Substitutions in a minibinder against a MarR family regulator

The target is a DNA-binding MarR family transcriptional regulator from Glaciihabitans tibetensis.

Target sequence: MDVVSDSLPPRSHSDARYSHLVEVEQAVSLLHQLSRAKLRVLVERFDADLQPAGFAVLRCVVANSPIRSGDIASALGIDKSAVSRQLTILRDAGLIDATPDPADGRATLVVATDAALVALKLFREDVRAEYERILDSWETEEIVAFGALLQKFNTSLS

Starting binder: PFFSNFDLSDPVGIFFYFFNLRVFLYTLFQLRRAEEEGDEEKAEEILREGREEMQFSSDIYQLLQ

This is the structural model for those sequences.
Amino acid sequence: MDVVSDSLPPRSHSDARYSHLVEVEQAVSLLHQLSRAKLRVLVERFDADLQPAGFAVLRCVVANSPIRSGDIASALGIDKSAVSRQLTILRDAGLIDATPDPADGRATLVVATDAALVALKLFREDVRAEYERILDSWETEEIVAFGALLQKFNTSLS
Amino acid sequence: PFFSNFDLSDPVGIFFYFFNLRVFLYTLFQLRRAEEEGDEEKAEEILREGREEMQFSSDIYQLLQ
């Protein structure tokens, strides 16, 4: 559970409150592990080899297509060699095409492929289905209670 | 900041909202422990990792819009 010396439950009433706060932290730690694993599985179904930086580049391409490779680097604030590496990975995966700019043969225009758009639509449906699966077994009153506690937490952050 | 504009009328938006909320909470708990230990280098790493995870999920969410 916690490698840092949280060893024993509290022994008094105020210690009982502390014990329940520790339980919340433990639940968040488990949520952290499970959420990362879940997203990884969904991402791997979309593309097994794409890195976080590749998602940033792909987002930029999809939003701004057609876009010059130099403009991707500027938009993301990362160096051109890092963009070039991610574009190579994306092209090898069939997610983008890079062609010489007809107006300037020295420049490269990058577009998202139709295959990318299809794969992204399927990815969206995978996420939707997973969210629905998680809550499918919950009773309505459980969902209401969870929402109310989230609203209380959100208010406490203000 | 960490809770980018997610469309909460949409299950996909709700999924990524909770994903980012989880990153925020986990980061806060880990940061408190690093500060109790006086480990500034660990605290900086925890903050960097949290930002990277939120950016990663935000990039994916935007792609799915």

All structures and binding effects here are computed, and only experiments could confirm them.

1. What does Y26E/Q62E do to the starting binder? Computed binding goes down sharply, so the starting sequence remains the working design. Binder Tyr26 lies against target Ser29 and His32, whereas Glu26 keeps only His32, and binder Arg22 loses its hydrogen bond to that histidine. Replacing binder Gln62 with glutamate adds a salt bridge to target Arg59. The new charge pair may be too little to offset the lost ring, though the two effects cannot be separated.

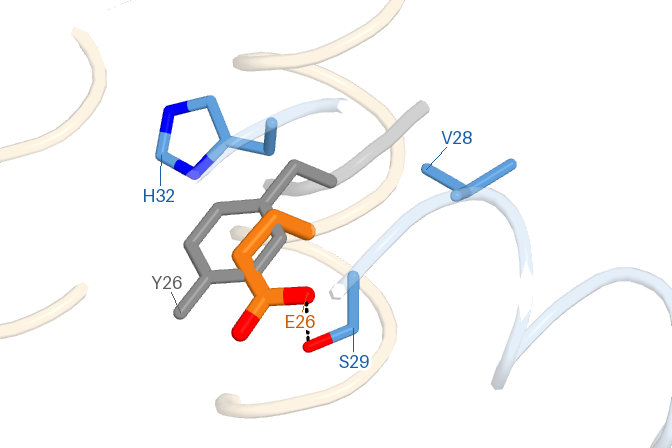
Y26E is shown with the old side chain in gray, the new one in orange, and target Val28, Ser29 and His32 in blue. Dashes in these pictures mark polar contacts in a single prediction; some don't hold up in repeat predictions, and the text doesn't count them.

2. How does L25W/Q65T fare? It brings a large predicted loss and is discarded. On the binder's first helix, Trp25 meets target Val28 and Phe153 just as Leu25 does, while Thr65 at the binder's end only grazes target Arg124, as Gln65 does. These contacts do not explain the loss, though the bulky indole may fit poorly where leucine sits.

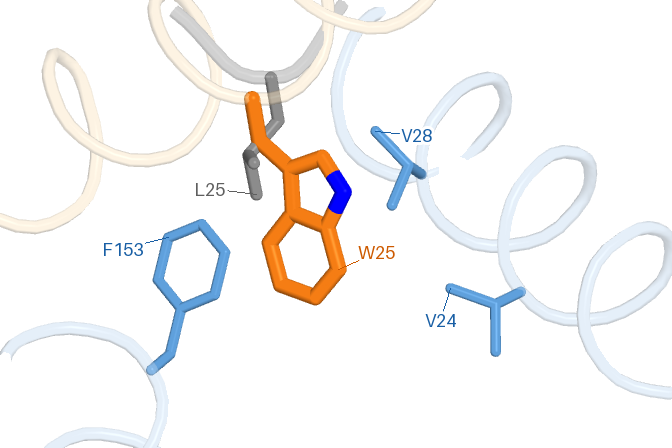
L25W is shown with target Val24, Val28 and Phe153.

3. What follows from F18L/L64Y? The modelled interaction gets much weaker, and the working design stands. Binder Phe18 touches target Phe146 and Leu150, while Leu18 trades Leu150 for Leu31. On the binder's second helix, Leu64 rests against target Leu120, Phe123 and Arg124. Tyr64 leaves the first two for Val127 and Arg128, hydrogen bonding to the latter, and binder Asp10 loses its salt bridge to Arg124. Leaving that hydrophobic patch may cost more than the new bond returns.

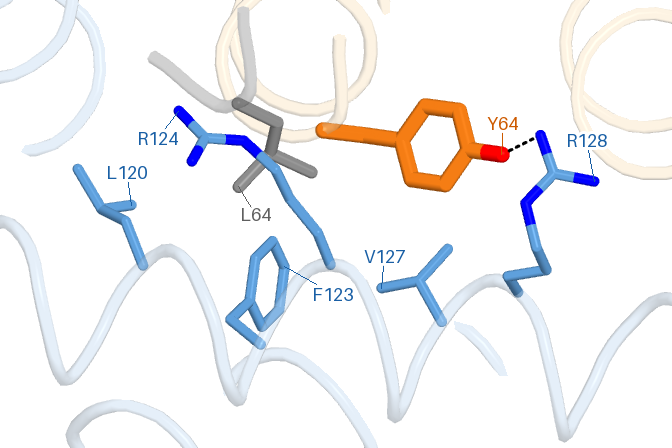
L64Y is shown with target Leu120, Phe123, Arg124, Val127 and Arg128.

4. Does P11I/F29M change predicted binding? It is reduced, and neither substitution is kept. Binder Ile11 retains the contacts of Pro11 with target Arg128 and Tyr131 and adds Glu132. Binder Met29 touches target Glu25 and Val28, as Phe29 does. No lost contact accounts for the result, but proline often suits the start of a helix, and a flexible methionine may cover the surface less well than a ring.

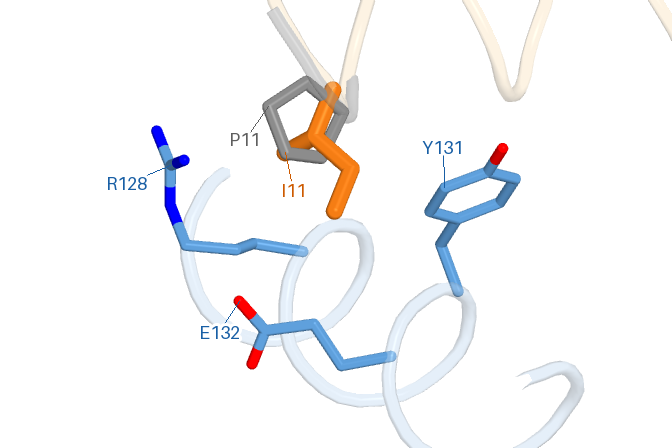
P11I is shown with target Arg128, Tyr131 and Glu132.

5. What is the effect of L25M/F56V? The pair is computed to be strongly unfavorable and is dropped. Binder Met25 keeps leucine's partners, target Val28 and Phe153. Binder Val56 still touches target Pro52 and Phe55 but lacks the reach of Phe56 to Leu39. That is the visible loss, yet it need not be the cause: both rounds that replace Leu25 go badly, hinting that its branched shape matters.

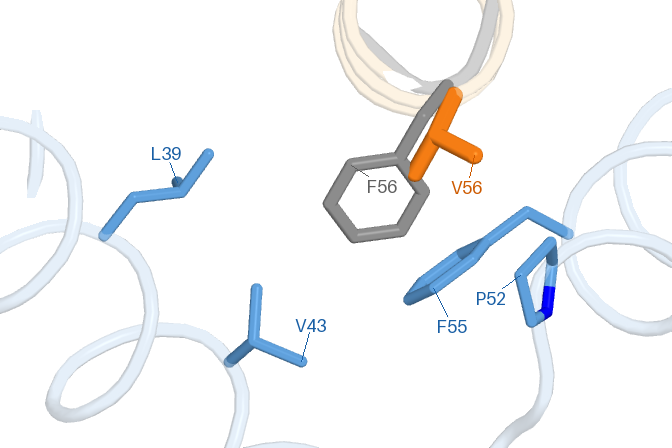
F56V is shown with target Leu39, Val43, Pro52 and Phe55.

6. How does the binder respond to F15R/Y26I? Predicted binding is greatly reduced, so the working design is retained. Binder Phe15 normally sits among target Leu42, Val127 and Tyr131, and binder Tyr26 covers target Ser29 and His32. The variant cannot be placed reliably on the target, leaving its contacts unknown. A charge in a largely hydrophobic site is a plausible cause, as is the removal of the ring at position 26.

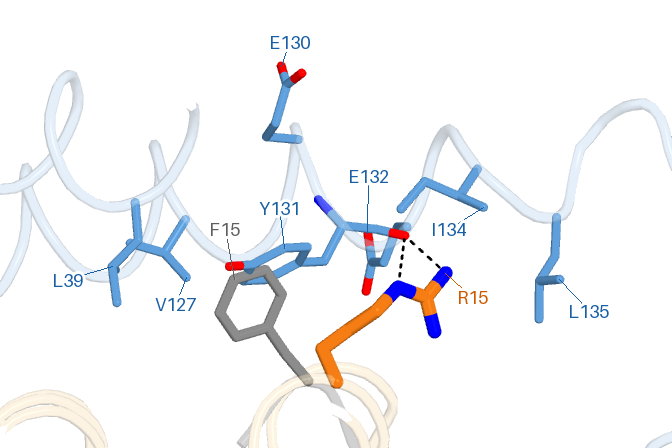
F15R is shown with target Leu39, Val127, Glu130, Tyr131, Glu132, Ile134 and Leu135.

7. What happens with R22A/F56Y? Computed binding goes up, and this variant becomes the working design. Binder Ala22 stays against target Leu31 and His32 but gives up arginine's hydrogen bond to His32. That histidine now touches binder Val23 and hydrogen bonds to binder Glu53, while binder Phe19 gains target Arg36. Binder Tyr56 keeps phenylalanine's contacts with target Leu39, Pro52 and Phe55. Removing the long arginine may let neighbors settle around His32, although neither substitution is tested alone.

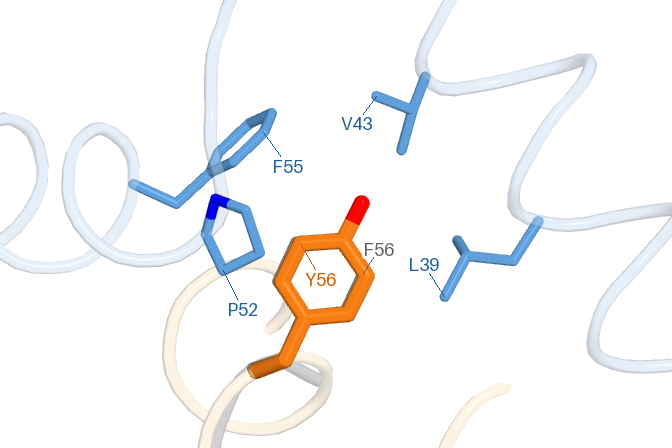
F56Y is shown with target Leu39, Val43, Pro52 and Phe55.

8. Where does P1S/Y56E leave the design? Predicted binding is essentially unchanged, and the round 7 design stays. Neither proline nor serine at the binder's first position has a lasting target contact. Binder Glu56 keeps target Pro52 but loses tyrosine's contacts with Leu39 and Phe55, and binder Glu53 loses its salt bridge to target Arg36. This tolerance suggests that the ring at 56 is dispensable here, casting more suspicion on L25M in round 5.

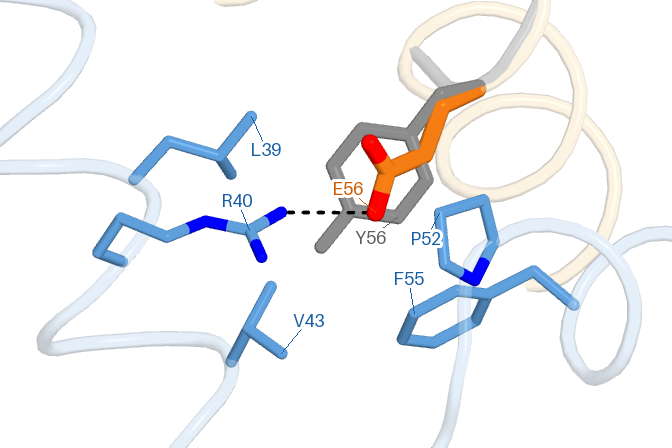
Y56E is shown with target Leu39, Arg40, Val43, Pro52 and Phe55.

9. What comes of F15M/L63H? The result is a large predicted loss, and both are set aside. Binder Phe15 touches target Lys38, Leu42 and Val127, whereas Met15 keeps Val127 and shifts toward Glu130, Tyr131 and Ile134. Binder Leu63 nestles among target Phe55, Leu58, Arg59, Val62 and Leu120. His63 loses Val62 and hydrogen bonds to the backbone of Arg59. A polar ring probably suits this greasy pocket poorly, but the displaced side chain at 15 could matter as much.

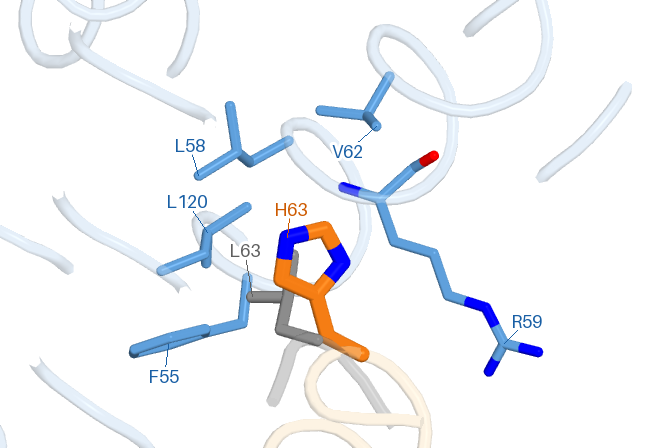
L63H is shown with target Phe55, Leu58, Arg59, Val62 and Leu120.

10. Does D10N/L64N alter the modelled interaction? It gets weaker, so the working design holds. Neutralizing binder Asp10, in the loop before the first helix, removes its salt bridge to target Arg124. Binder Asn64 adds a hydrogen bond to the backbone of Arg124 but loses leucine's contact with target Leu120. As in round 3, both the salt bridge and the Leu120 contact disappear, and a new hydrogen bond apparently fails to compensate.

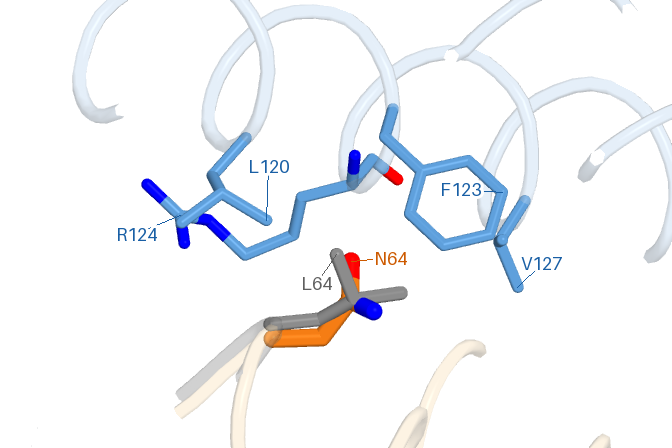
L64N is shown with target Leu120, Phe123, Arg124 and Val127.

11. How does N5Q/I14Q compare? Predicted binding is improved, and both substitutions join the working design. Binder position 5 has no lasting target contact as either asparagine or glutamine. Binder Gln14 keeps isoleucine's contact with target Tyr131 and adds a hydrogen bond to it. Binder Phe15 and Phe18 also gain Tyr131, and binder Pro11 reaches target Glu132. Tyrosine offers both a ring and a hydroxyl, so a polar partner beside hydrophobic ones plausibly explains the gain, though I14Q is not isolated.

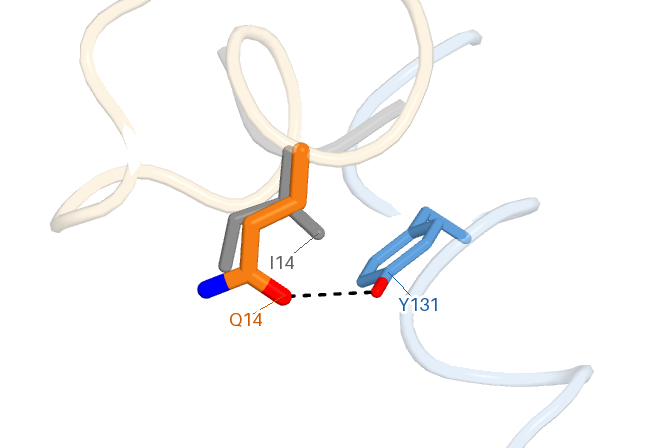
I14Q is shown with target Tyr131.

12. What does F18L/Y56A do? Computed binding stays about level, and the round 11 design continues. Binder Leu18 keeps the partners of Phe18, target Tyr131, Phe146 and Leu150. Binder Ala56 barely reaches target Pro52 and loses tyrosine's contact with Phe55, again suggesting that position 56 contributes little. The tolerance of F18L points toward L64Y as the trouble in round 3, although the surrounding binder has since changed.

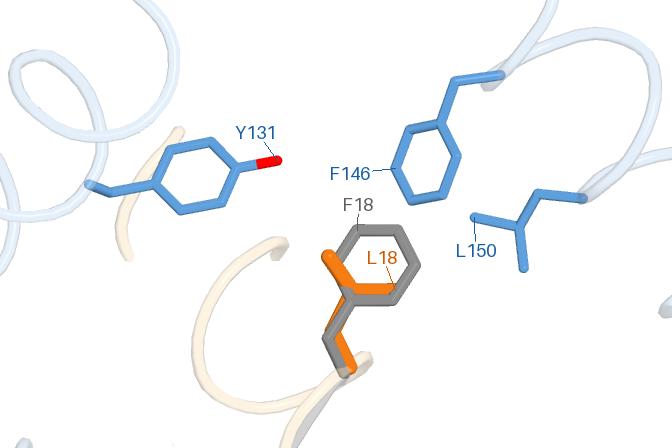
F18L is shown with target Tyr131, Phe146 and Leu150.

13. What is the outcome of P11F/Y17Q? The pair is computed to be unfavorable and is not carried forward. Binder Phe11 meets target Arg128, Tyr131 and Glu132 just as Pro11 does, so its extra bulk finds no new partner. Binder Gln17 loses the hydrogen bond from Tyr17 to target Asn154 and makes no lasting contact. Either that lost reach or the removal of proline from the helix start could be responsible.

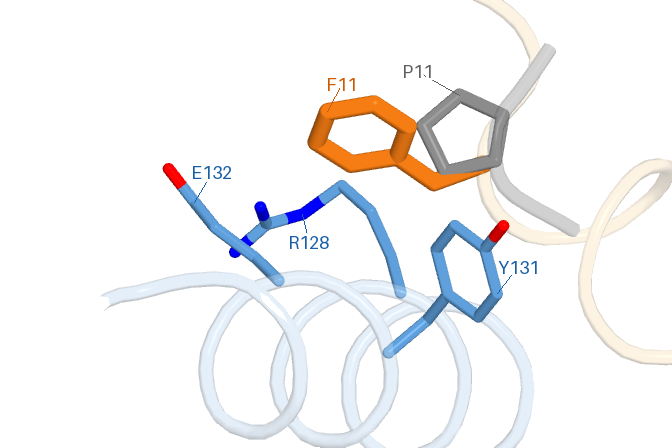
P11F is shown with target Arg128, Tyr131 and Glu132.

14. How does R33L/E53D turn out? Predicted binding hardly moves, and the working design is left as it is. Leucine at binder position 33 gives up arginine's salt bridge to target Glu25. The shorter binder Asp53 keeps the salt bridge to target Arg36 but loses glutamate's hydrogen bond to target His32. Both lost interactions appear expendable, the first perhaps because binder Arg32 also pairs with Glu25.

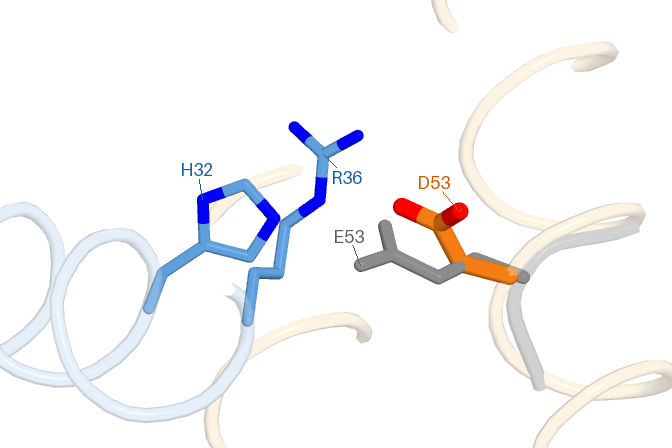
E53D is shown with target His32 and Arg36.

15. What results from R33F/S57E? Computed binding goes down, and the pair is dropped. Binder Phe33 loses arginine's salt bridge to target Glu25. Binder Glu57 presses against target Leu39, which Ser57 only brushes, and binder Phe19 shifts from target Arg36 to Lys38. Since round 14 tolerates losing the same salt bridge, a carboxylate beside hydrophobic Leu39 is a reasonable suspect, though Phe33 may carry its own cost.

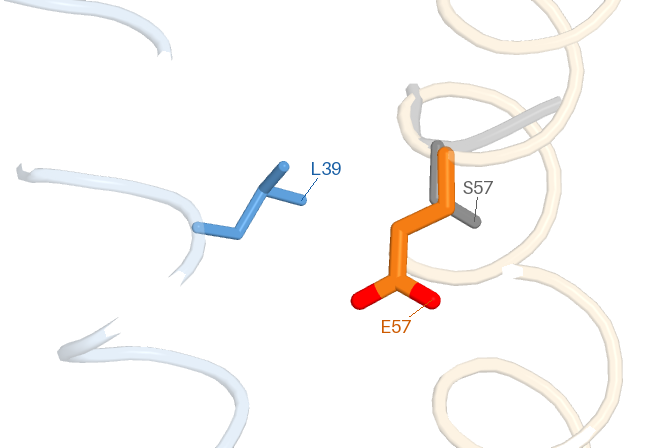
S57E is shown with target Leu39.

16. What difference does Y17W/Q65R make? The modelled interaction is about as strong as before, so neither is adopted. Binder Trp17 exchanges tyrosine's hydrogen bond to target Asn154 for close contact with Leu150 and Asn154, possibly an even trade. Binder Arg65, like Gln65, only skims target Arg124.

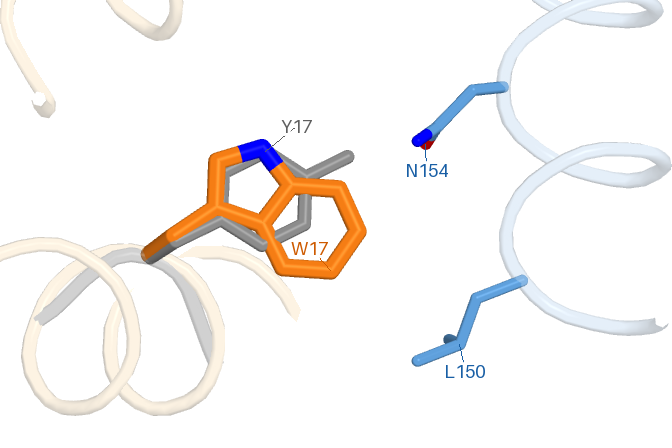
Y17W is shown with target Leu150 and Asn154.

The best design overall comes from round 11 and carries N5Q/I14Q/R22A/F56Y, with a large predicted gain over the starting binder.

Final binder: PFFSQFDLSDPVGQFFYFFNLAVFLYTLFQLRRAEEEGDEEKAEEILREGREEMQYSSDIYQLLQ

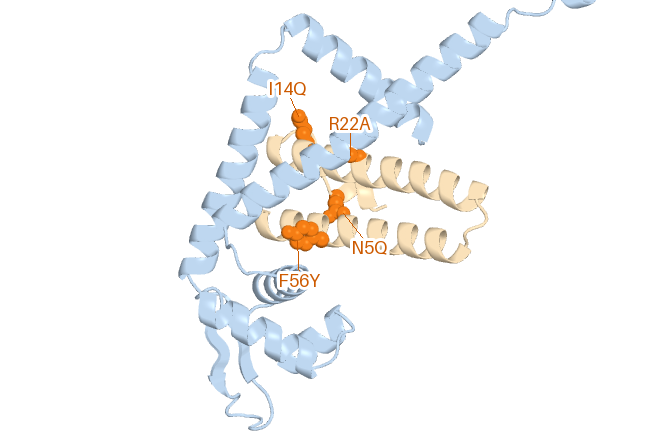
The final complex shows the target in pale blue, the binder in pale orange, and the side chains that differ from the start as orange spheres.

Because every round pairs two substitutions, the preferences of single positions are inferences. The predictions favor hydrophobic side chains along both binder helices: Phe15 against target Leu42 and Val127, Leu25 against Val28 and Phe153, Leu63 in the pocket around Phe55 and Val62, and Leu64 against Leu120 and Phe123. Binder Phe16, Phe19, Leu21 and Ile60 extend this surface but are never varied.

Around that core, the predictions favor a hydrogen-bonding glutamine at binder position 14 beside target Tyr131, and a small residue at 22 with Tyr26 beside target His32. They also support keeping binder Asp10 opposite target Arg124, proline at 11, a ring at 29 and a large aromatic at 17. Position 18 accepts leucine in the improved binder, position 56 accepts several very different residues, and the salt bridge from 33 appears optional.

The changes to avoid, by these predictions, are reshaping Leu25, replacing Phe15 or Tyr26, putting polar side chains at 63 or 64, and possibly placing a charge at 57 against target Leu39. An added hydrogen bond or salt bridge looks most promising when the hydrophobic contacts around it survive.